# Nanobody variants against a bacterial exosortase

A glutamate stands out on one helix of this bacterial exosortase, a charged group beside a largely hydrophobic patch. In the starting nanobody, the CDR2 backbone hydrogen-bonds to it while nearby leucines cover the patch. Every structure and outcome here reflects a computational prediction, and none is a laboratory measurement.

Target sequence: MSPERPVQQHDLSEFSTFFKASQAICHQEKHKVFQLRHKVYCEELRFEPCQPSGLEQDAFDTRALHCSLAEAHSGEIAGTVRLIHCEQEQEPAPLPIEQYFAGRFTAPHLMPQCFPRQHVCEISRLAVAAKFRRRLKDATAKDLPALNSISQPFNRFIAIGLYLMATALCLEKGYYHGFVSIEPSLARILQRIGINFTLIGEIIEFNGKRAPYYLDGRQVIANLQPEYRQLMQTLSLQLLTVPEQAIITKQLNDDADVQWASA

Starting nanobody: QVQLVESGGGVVQPGRSLRLSCAASGFDIELYPMGWYRQAPGKQRELVASILGLLGAINYADSVKGRFTISRDNSKNTMYLQMNSLKPEDTAVYYCAKGELIEGRGWKYYWGQGTQVTVSS

Computed backbone of the complex, before any changes:
Amino acid sequence: MSPERPVQQHDLSEFSTFFKASQAICHQEKHKVFQLRHKVYCEELRFEPCQPSGLEQDAFDTRALHCSLAEAHSGEIAGTVRLIHCEQEQEPAPLPIEQYFAGRFTAPHLMPQCFPRQHVCEISRLAVAAKFRRRLKDATAKDLPALNSISQPFNRFIAIGLYLMATALCLEKGYYHGFVSIEPSLARILQRIGINFTLIGEIIEFNGKRAPYYLDGRQVIANLQPEYRQLMQTLSLQLLTVPEQAIITKQLNDDADVQWASA
Amino acid sequence: QVQLVESGGGVVQPGRSLRLSCAASGFDIELYPMGWYRQAPGKQRELVASILGLLGAINYADSVKGRFTISRDNSKNTMYLQMNSLKPEDTAVYYCAKGELIEGRGWKYYWGQGTQVTVSS
């Protein structure tokens, strides 16, 4: 029989009606992100020490972009992911992967140091709220092999959606060279849908198995299966809201034709 | 340097069609969010259609959905707007825009000079 399982197509196309993508920009939005990271990384996984504040943060958050998925009907944060970018040439801005895997890289032509720093990012701190993890566990843990479980159709796409929206934001910011430190089983799952990671160093045991991978975000568009490319496009439109009105202020353009639009 | 040159505007009767072109130079059109905005006298410049960079996701203003089609030809570094079933309300100066998202602060735009579209009987 044929093509096609309407259920499969229906499930993926419906994901974006039940979960909405956004970037956490203001203090209140970031607070929810750091709360979720604390619950996952400090309280459940014990990868980081618990804080009296109930917030998990580190020095890399000062040069990071934060993406989240929220359940549409409740507004509740379902998951989050972090993109760490590099500063300009005048000051070195190492990525966590450069520190953790120093001396352990096996692909010298694909290390972060091989690329212009303005085109490099690291994707990290993927966290899925416990309410949604019966079907989909935390992305940095051993639970992600259950992404293909038959439990709850929409919840199984949360980690994939977070990676797709992180990749979309990287591409729109010009961070073409992506780096991740993830469990090899997660890398294999993502590779099946067309996110082709290249192993670039040794596997280490540090809060679980971790391996360093390189990703050319530009190749993801070419290799992604059609239904996931469509999902990525839908999430990117939610994440990267193009302003409906353009407002031009005189104070910014003494001798330039640069203009700002209100959101 | 970034240059955007619009063409294809004119005066047409209601119900007719026009095709706008935006020839870009100084950057690769495929790599950046691009869009068409329009401005009628006394109004703010408003979005008509946009297309994101490498991912190519497309958005339309509600007032033009089903009538207008944005596209690009990356080999010619040119963006297009096919405008069908034109209405008097579509009368405006149409601007090609290159967008850059800065820091989460907002969109920075580079504009062309605009091309006039007038729909009148």

Numbering runs sequentially along each chain, without an antibody scheme. The glutamate is target E172, and the patch includes A168, I221, M232 and L237. The binder's framework lies along target residues V242 to A246, and its CDR3 reaches the target's tail, from V258 to A261. Each variant is compared with the working design, meaning the best one so far.

## K108R

K108R, in CDR3, is predicted to weaken binding sharply. The original lysine rests against target V258, whereas the arginine variant cannot be placed reliably on the target. That contact does not explain so large a loss from a mutation that keeps the charge. K108 stays.

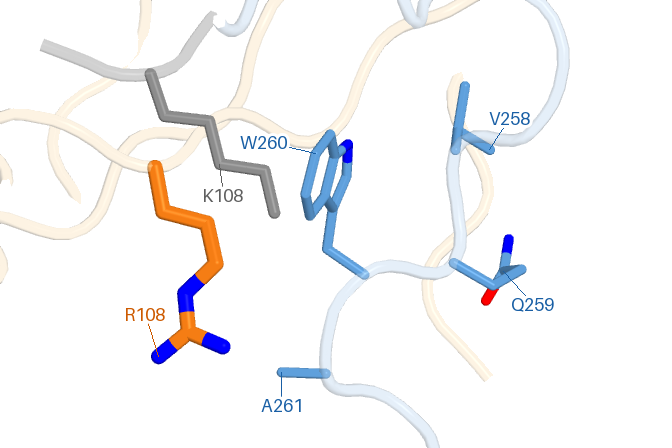
K108R beside target V258, Q259, W260 and A261, with the old side chain gray, the new one orange and target residues blue. The close-ups each come from a single predicted structure, whose polar contacts are dashed; some don't hold up in repeat predictions, and the text doesn't count them.

## L52P+G53A

Together, L52P and G53A are predicted to weaken binding greatly. Binder L52 normally lies against target S236 and L237, and the G53 backbone hydrogen-bonds to target E172. The variant has no dependable binding geometry and is set aside. Proline and alanine both restrict the backbone and may distort CDR2, but their effects cannot be separated.

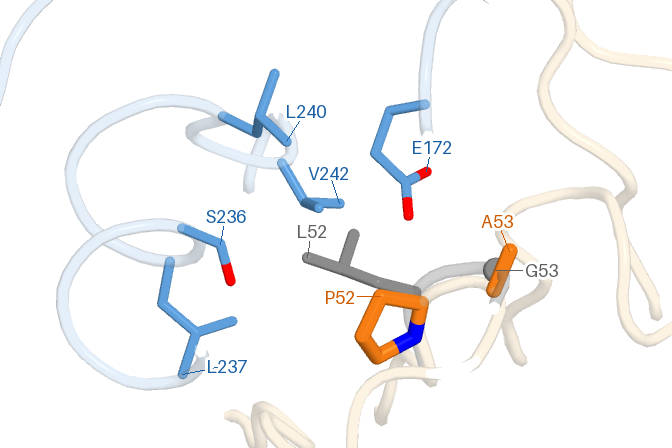
L52P+G53A laid onto the earlier design's pose, near target E172, S236 and L237.

## G106D

G106D is predicted to strengthen binding. The CDR3 glycine only grazes target W260, while aspartate hydrogen-bonds to target S262. Next door, binder R105 gains contact with target I25 and a salt bridge to target E29. A polar anchor on the tail may help settle the loop. G106D enters the working design.

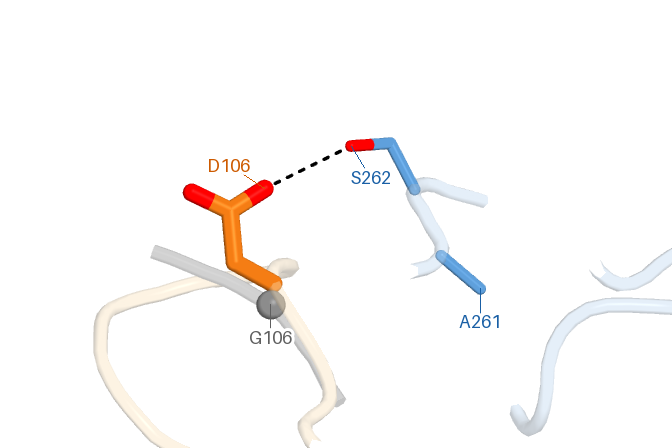
G106D with target A261 and S262.

## K108R with D106 present

On this background, K108R leaves predicted binding about the same. Lysine and arginine both lie against target V258 and W260, presumably through their similar aliphatic stems. The earlier penalty therefore appears to depend on context. The working design keeps lysine.

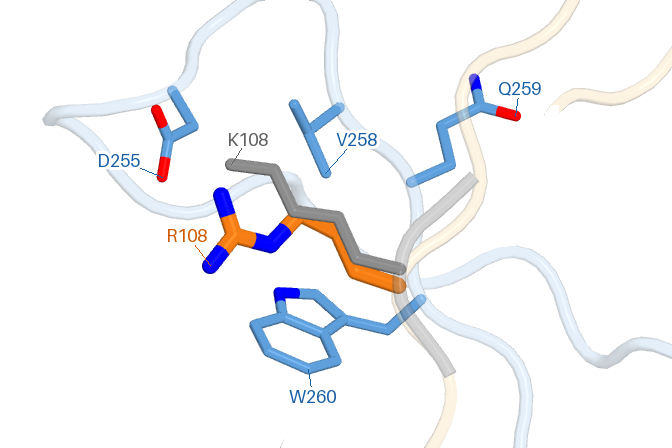
K108R near target D255, V258, Q259 and W260.

## W107K+K108L

The CDR3 pair W107K+K108L is predicted to weaken binding severely. Binder W107 covers target T241, V242 and P243 and hydrogen-bonds to the backbones of T241 and A261, while binder K108 meets target V258 and W260. With both replaced, no credible complex emerges, and the pair is dropped. Loss of the broad indole ring is a plausible cause, though this variant does not isolate it.

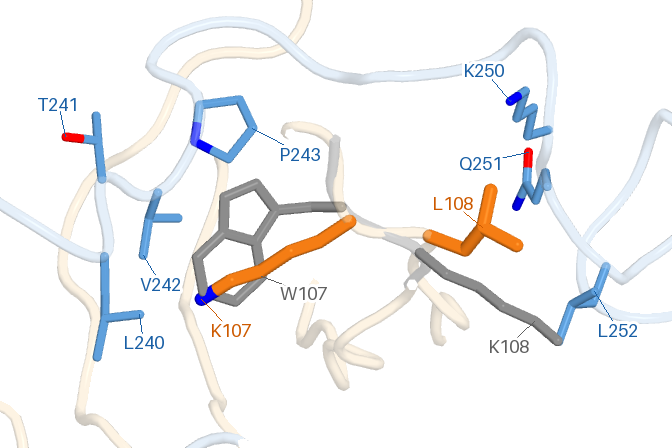
W107K+K108L with target L240 to P243 and K250 to L252.

## W107M

W107M is predicted to weaken binding. Methionine only brushes target V242, P243 and W260, and the hydrogen bonds made by tryptophan disappear. Binder L101 also trades its backbone bond to target K173 for contact with E172 and L240. A flexible hydrophobic chain seems a poor substitute for a flat ring with a hydrogen-bond donor, so W107 remains.

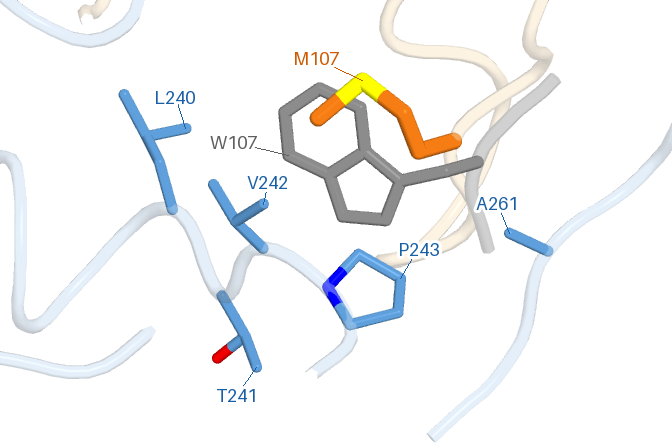
W107M beside target T241, V242, P243 and A261.

## L52K+D106N

Combining L52K with D106N is predicted to weaken binding by a wide margin. In the working design, L52 touches target S236 and L237, and D106 hydrogen-bonds to target S262. The variant's placement is too uncertain to assign contacts. A new charge beside L237 or the lost charge in CDR3 could be responsible, and neither mutation is kept.

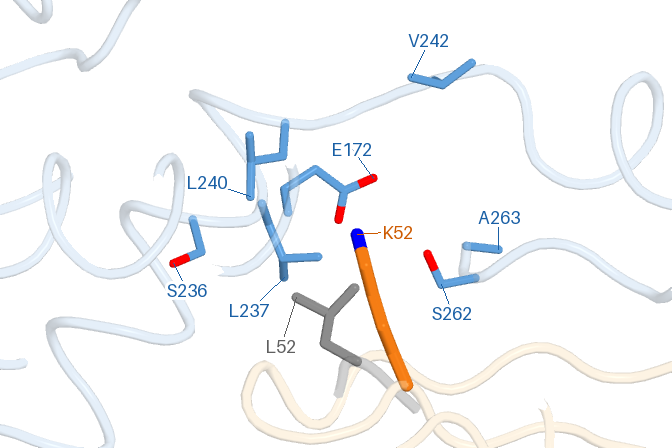
L52K, with target residues including E172, S236, L237 and L240.

## W107S

Serine in place of the CDR3 tryptophan, W107S, is predicted to weaken binding drastically. No reliable pose remains, and W107 is retained. Serine is probably too small to cover target T241 to P243. Alongside the milder loss with methionine, this suggests that side-chain surface matters here.

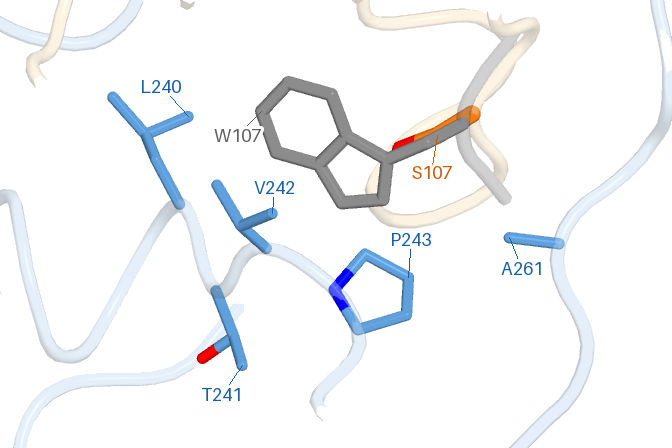
W107S with target L240 to P243 and A261.

## L55K

L55K, in CDR2, is predicted to weaken binding greatly. The leucine nestles among target A168, L171, I221 and M232, with its backbone bonded to target Q233. The lysine variant finds no convincing fit, probably because burying a charge among these nonpolar residues is costly. Leucine stays.

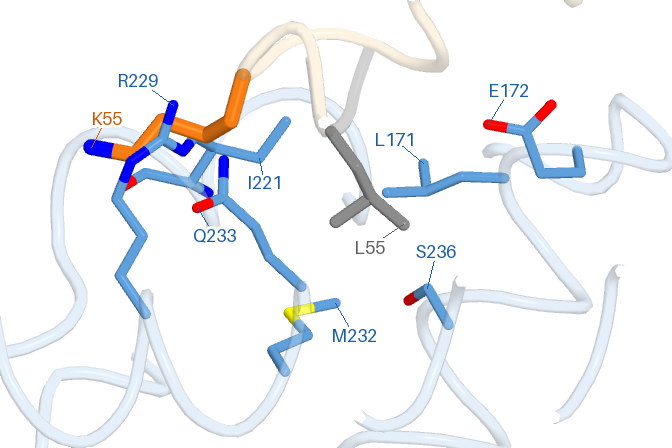
L55K laid onto the earlier design's pose, among target L171, I221, M232 and Q233.

## P33R

The CDR1 mutation P33R is predicted to strengthen binding. Proline makes only glancing contact with target E172, but arginine forms a salt bridge with target E244, which plausibly drives the gain.

The pose also shifts. Binder Y37 leaves target P243 and A246 to hydrogen-bond with E244 and lie against E244 and I248, and binder R45 loses its backbone bond to target A246. P33R joins G106D in the working design.

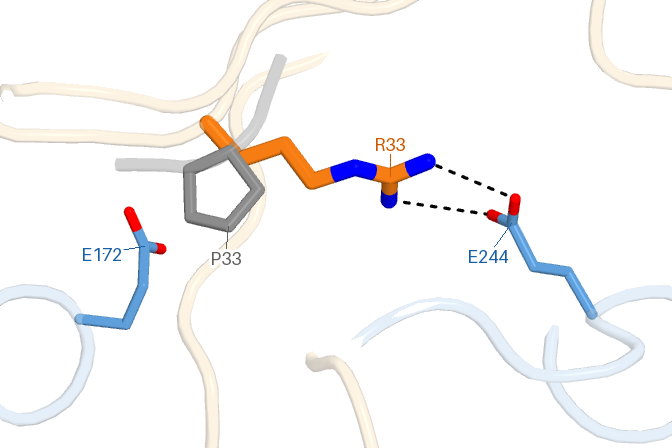
P33R with target E172 and E244.

## W107Y

Predicted binding is essentially unchanged by W107Y. In the shifted pose, tryptophan lies against target E172 and L240 and hydrogen-bonds to the L240 backbone. Tyrosine instead contacts target E172 and V242, hydrogen-bonds to E172, and reaches target Q251 through its backbone. Binder I102 gains a backbone bond to target K173, while binder Y37 loses its packing against target E244.

Another polar aromatic ring apparently serves about as well, although methionine and serine were tried before the pose moved. The working design keeps W107.

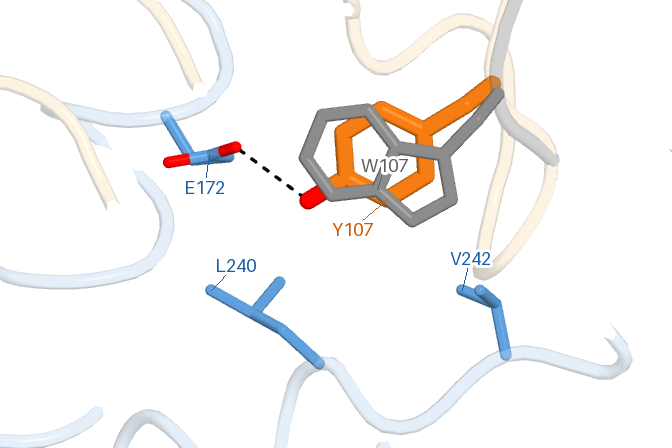
W107Y beside target E172, L240 and V242.

## I102V

I102V makes little difference to predicted binding. The CDR3 isoleucine skims target K173, and valine forms a backbone hydrogen bond to it. That bond needs no particular side chain and brings no evident advantage, so I102 is retained.

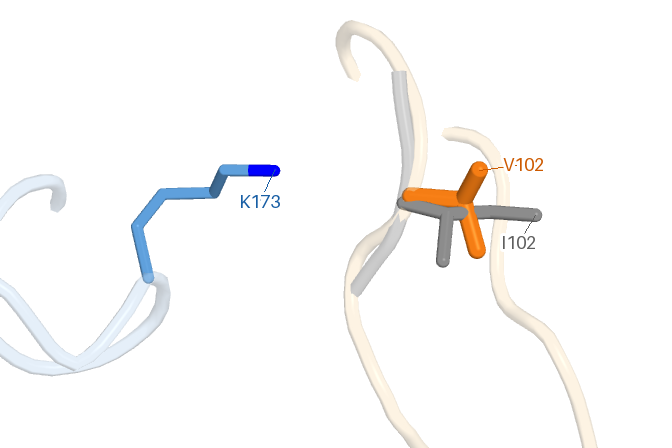
I102V next to target K173.

## L31Y

With L31Y, binding is predicted to hold steady. Tyrosine rests against target Y176, which the CDR1 leucine hardly reaches. The added aromatic contact may be too peripheral to matter, and the mutation is not carried forward.

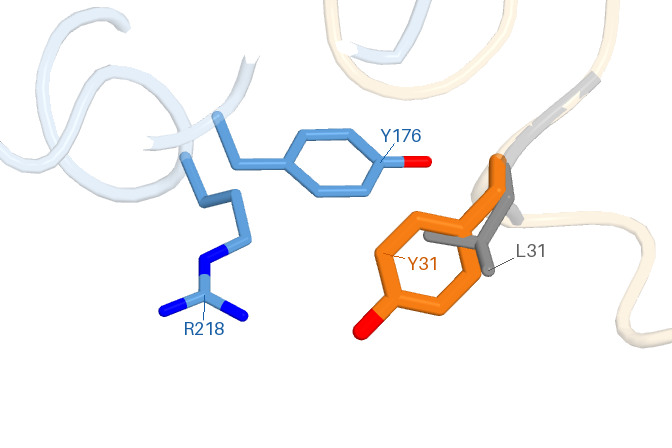
L31Y with target Y176 and R218.

## Y110D

Y110D is predicted to be neutral for binding. Neither residue holds a consistent contact with the target, which probably explains why this CDR3 position tolerates such different chemistry. Y110 stays.

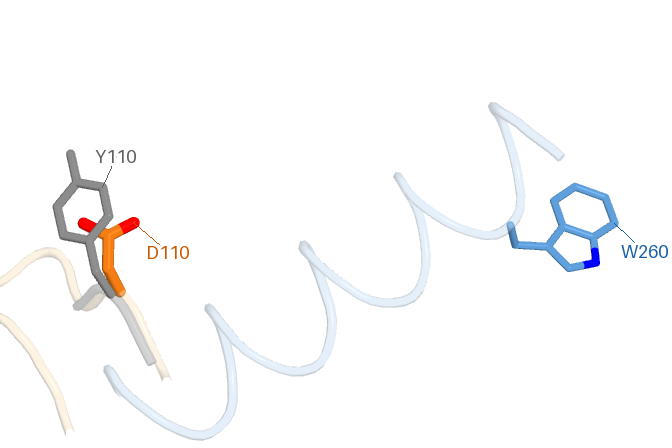
Y110D shown with target W260.

## G53S+Y109F

G53S+Y109F is predicted to strengthen binding. In the working design, G53 has only a faint contact with target E172, whereas serine hydrogen-bonds to it through both backbone and side chain. In CDR3, phenylalanine exchanges tyrosine's hydrogen bond to target E244 for packing against that residue. It keeps the contact with target I248 and the backbone bond to Q251.

Elsewhere, binder L55 gains target Q233 as a packing partner and loses A168, binder L101 meets target L240, and binder E103 replaces R105 against target I25. The serine's bonds are an attractive explanation, but neither mutation is tested alone. Both are carried forward.

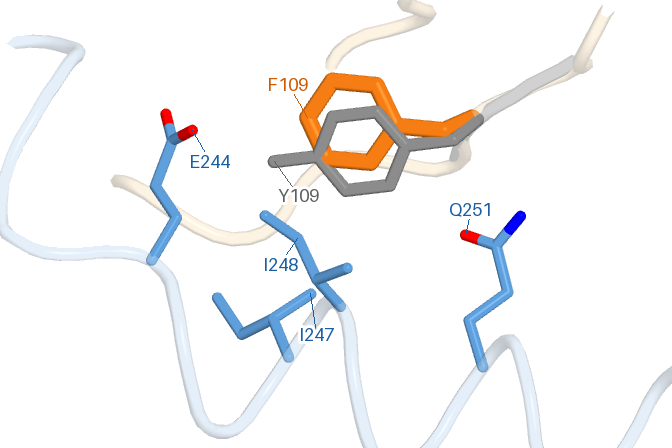
Y109F among target E244, I247, I248 and Q251.

## K108R with R33, S53, D106 and F109 present

Here K108R leaves predicted binding much as it is. Lysine now forms a salt bridge with target D255, and arginine preserves it while adding a hydrogen bond to target Q251. Either positive side chain seems adequate in this pose, and lysine is kept.

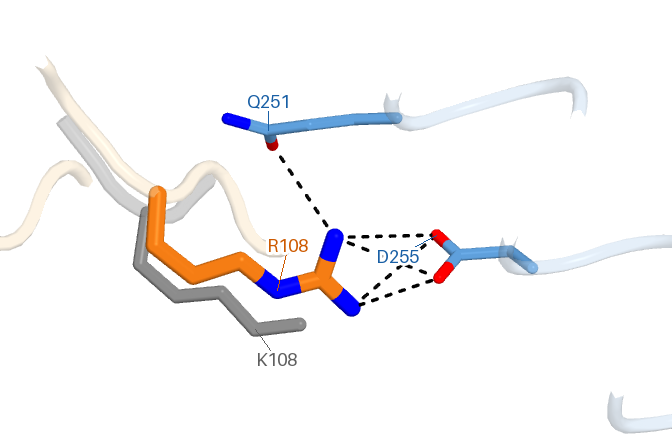
K108R with target Q251 and D255.

## P33R+G53S+G106D+Y109F

The best design overall carries P33R+G53S+G106D+Y109F. Its interface is modelled with confidence, and it is predicted to bind far more strongly than the starting nanobody.

Final sequence: QVQLVESGGGVVQPGRSLRLSCAASGFDIELYRMGWYRQAPGKQRELVASILSLLGAINYADSVKGRFTISRDNSKNTMYLQMNSLKPEDTAVYYCAKGELIEGRDWKFYWGQGTQVTVSS

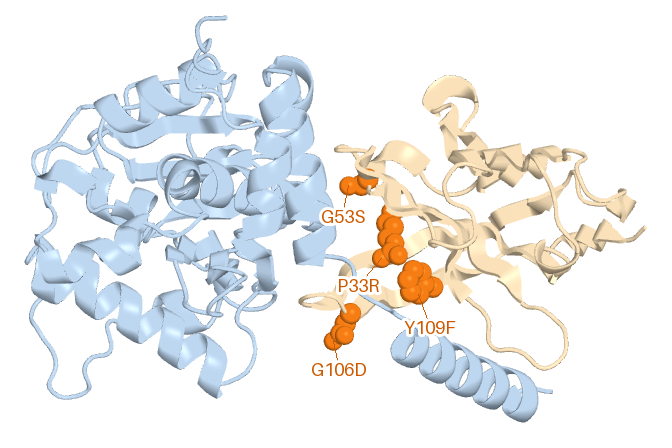
The whole final complex, with the target pale blue, the binder pale orange and side chains that differ from the start as orange spheres.

## What this target wants from a binder

The predictions favor a hydrophobic CDR2 with a small polar residue facing target E172. Binder L55 sits against target I221 and M232, L52 meets target L237, and S53 supplies hydrogen bonds to the glutamate. Around target E244, they favor a long, positive side chain at binder position 33, with the binder's aromatic Y37, F109 and W111 covering target I248. The support for S53 and F109 applies to them as a pair.

In CDR3, position 107 does best with a large aromatic that can donate a hydrogen bond, and a positive residue at 108 complements target D255. Aspartate at 106 helps in the earlier pose, although its bond to target S262 is not among the final contacts. Binder positions 31, 102 and 110 tolerate the mutations tried without predicted gain.

The predictions argue against lysine at binder position 55 and against small or flexible replacements for W107. They also suggest caution with proline or lysine at 52, though each is tested only alongside another mutation.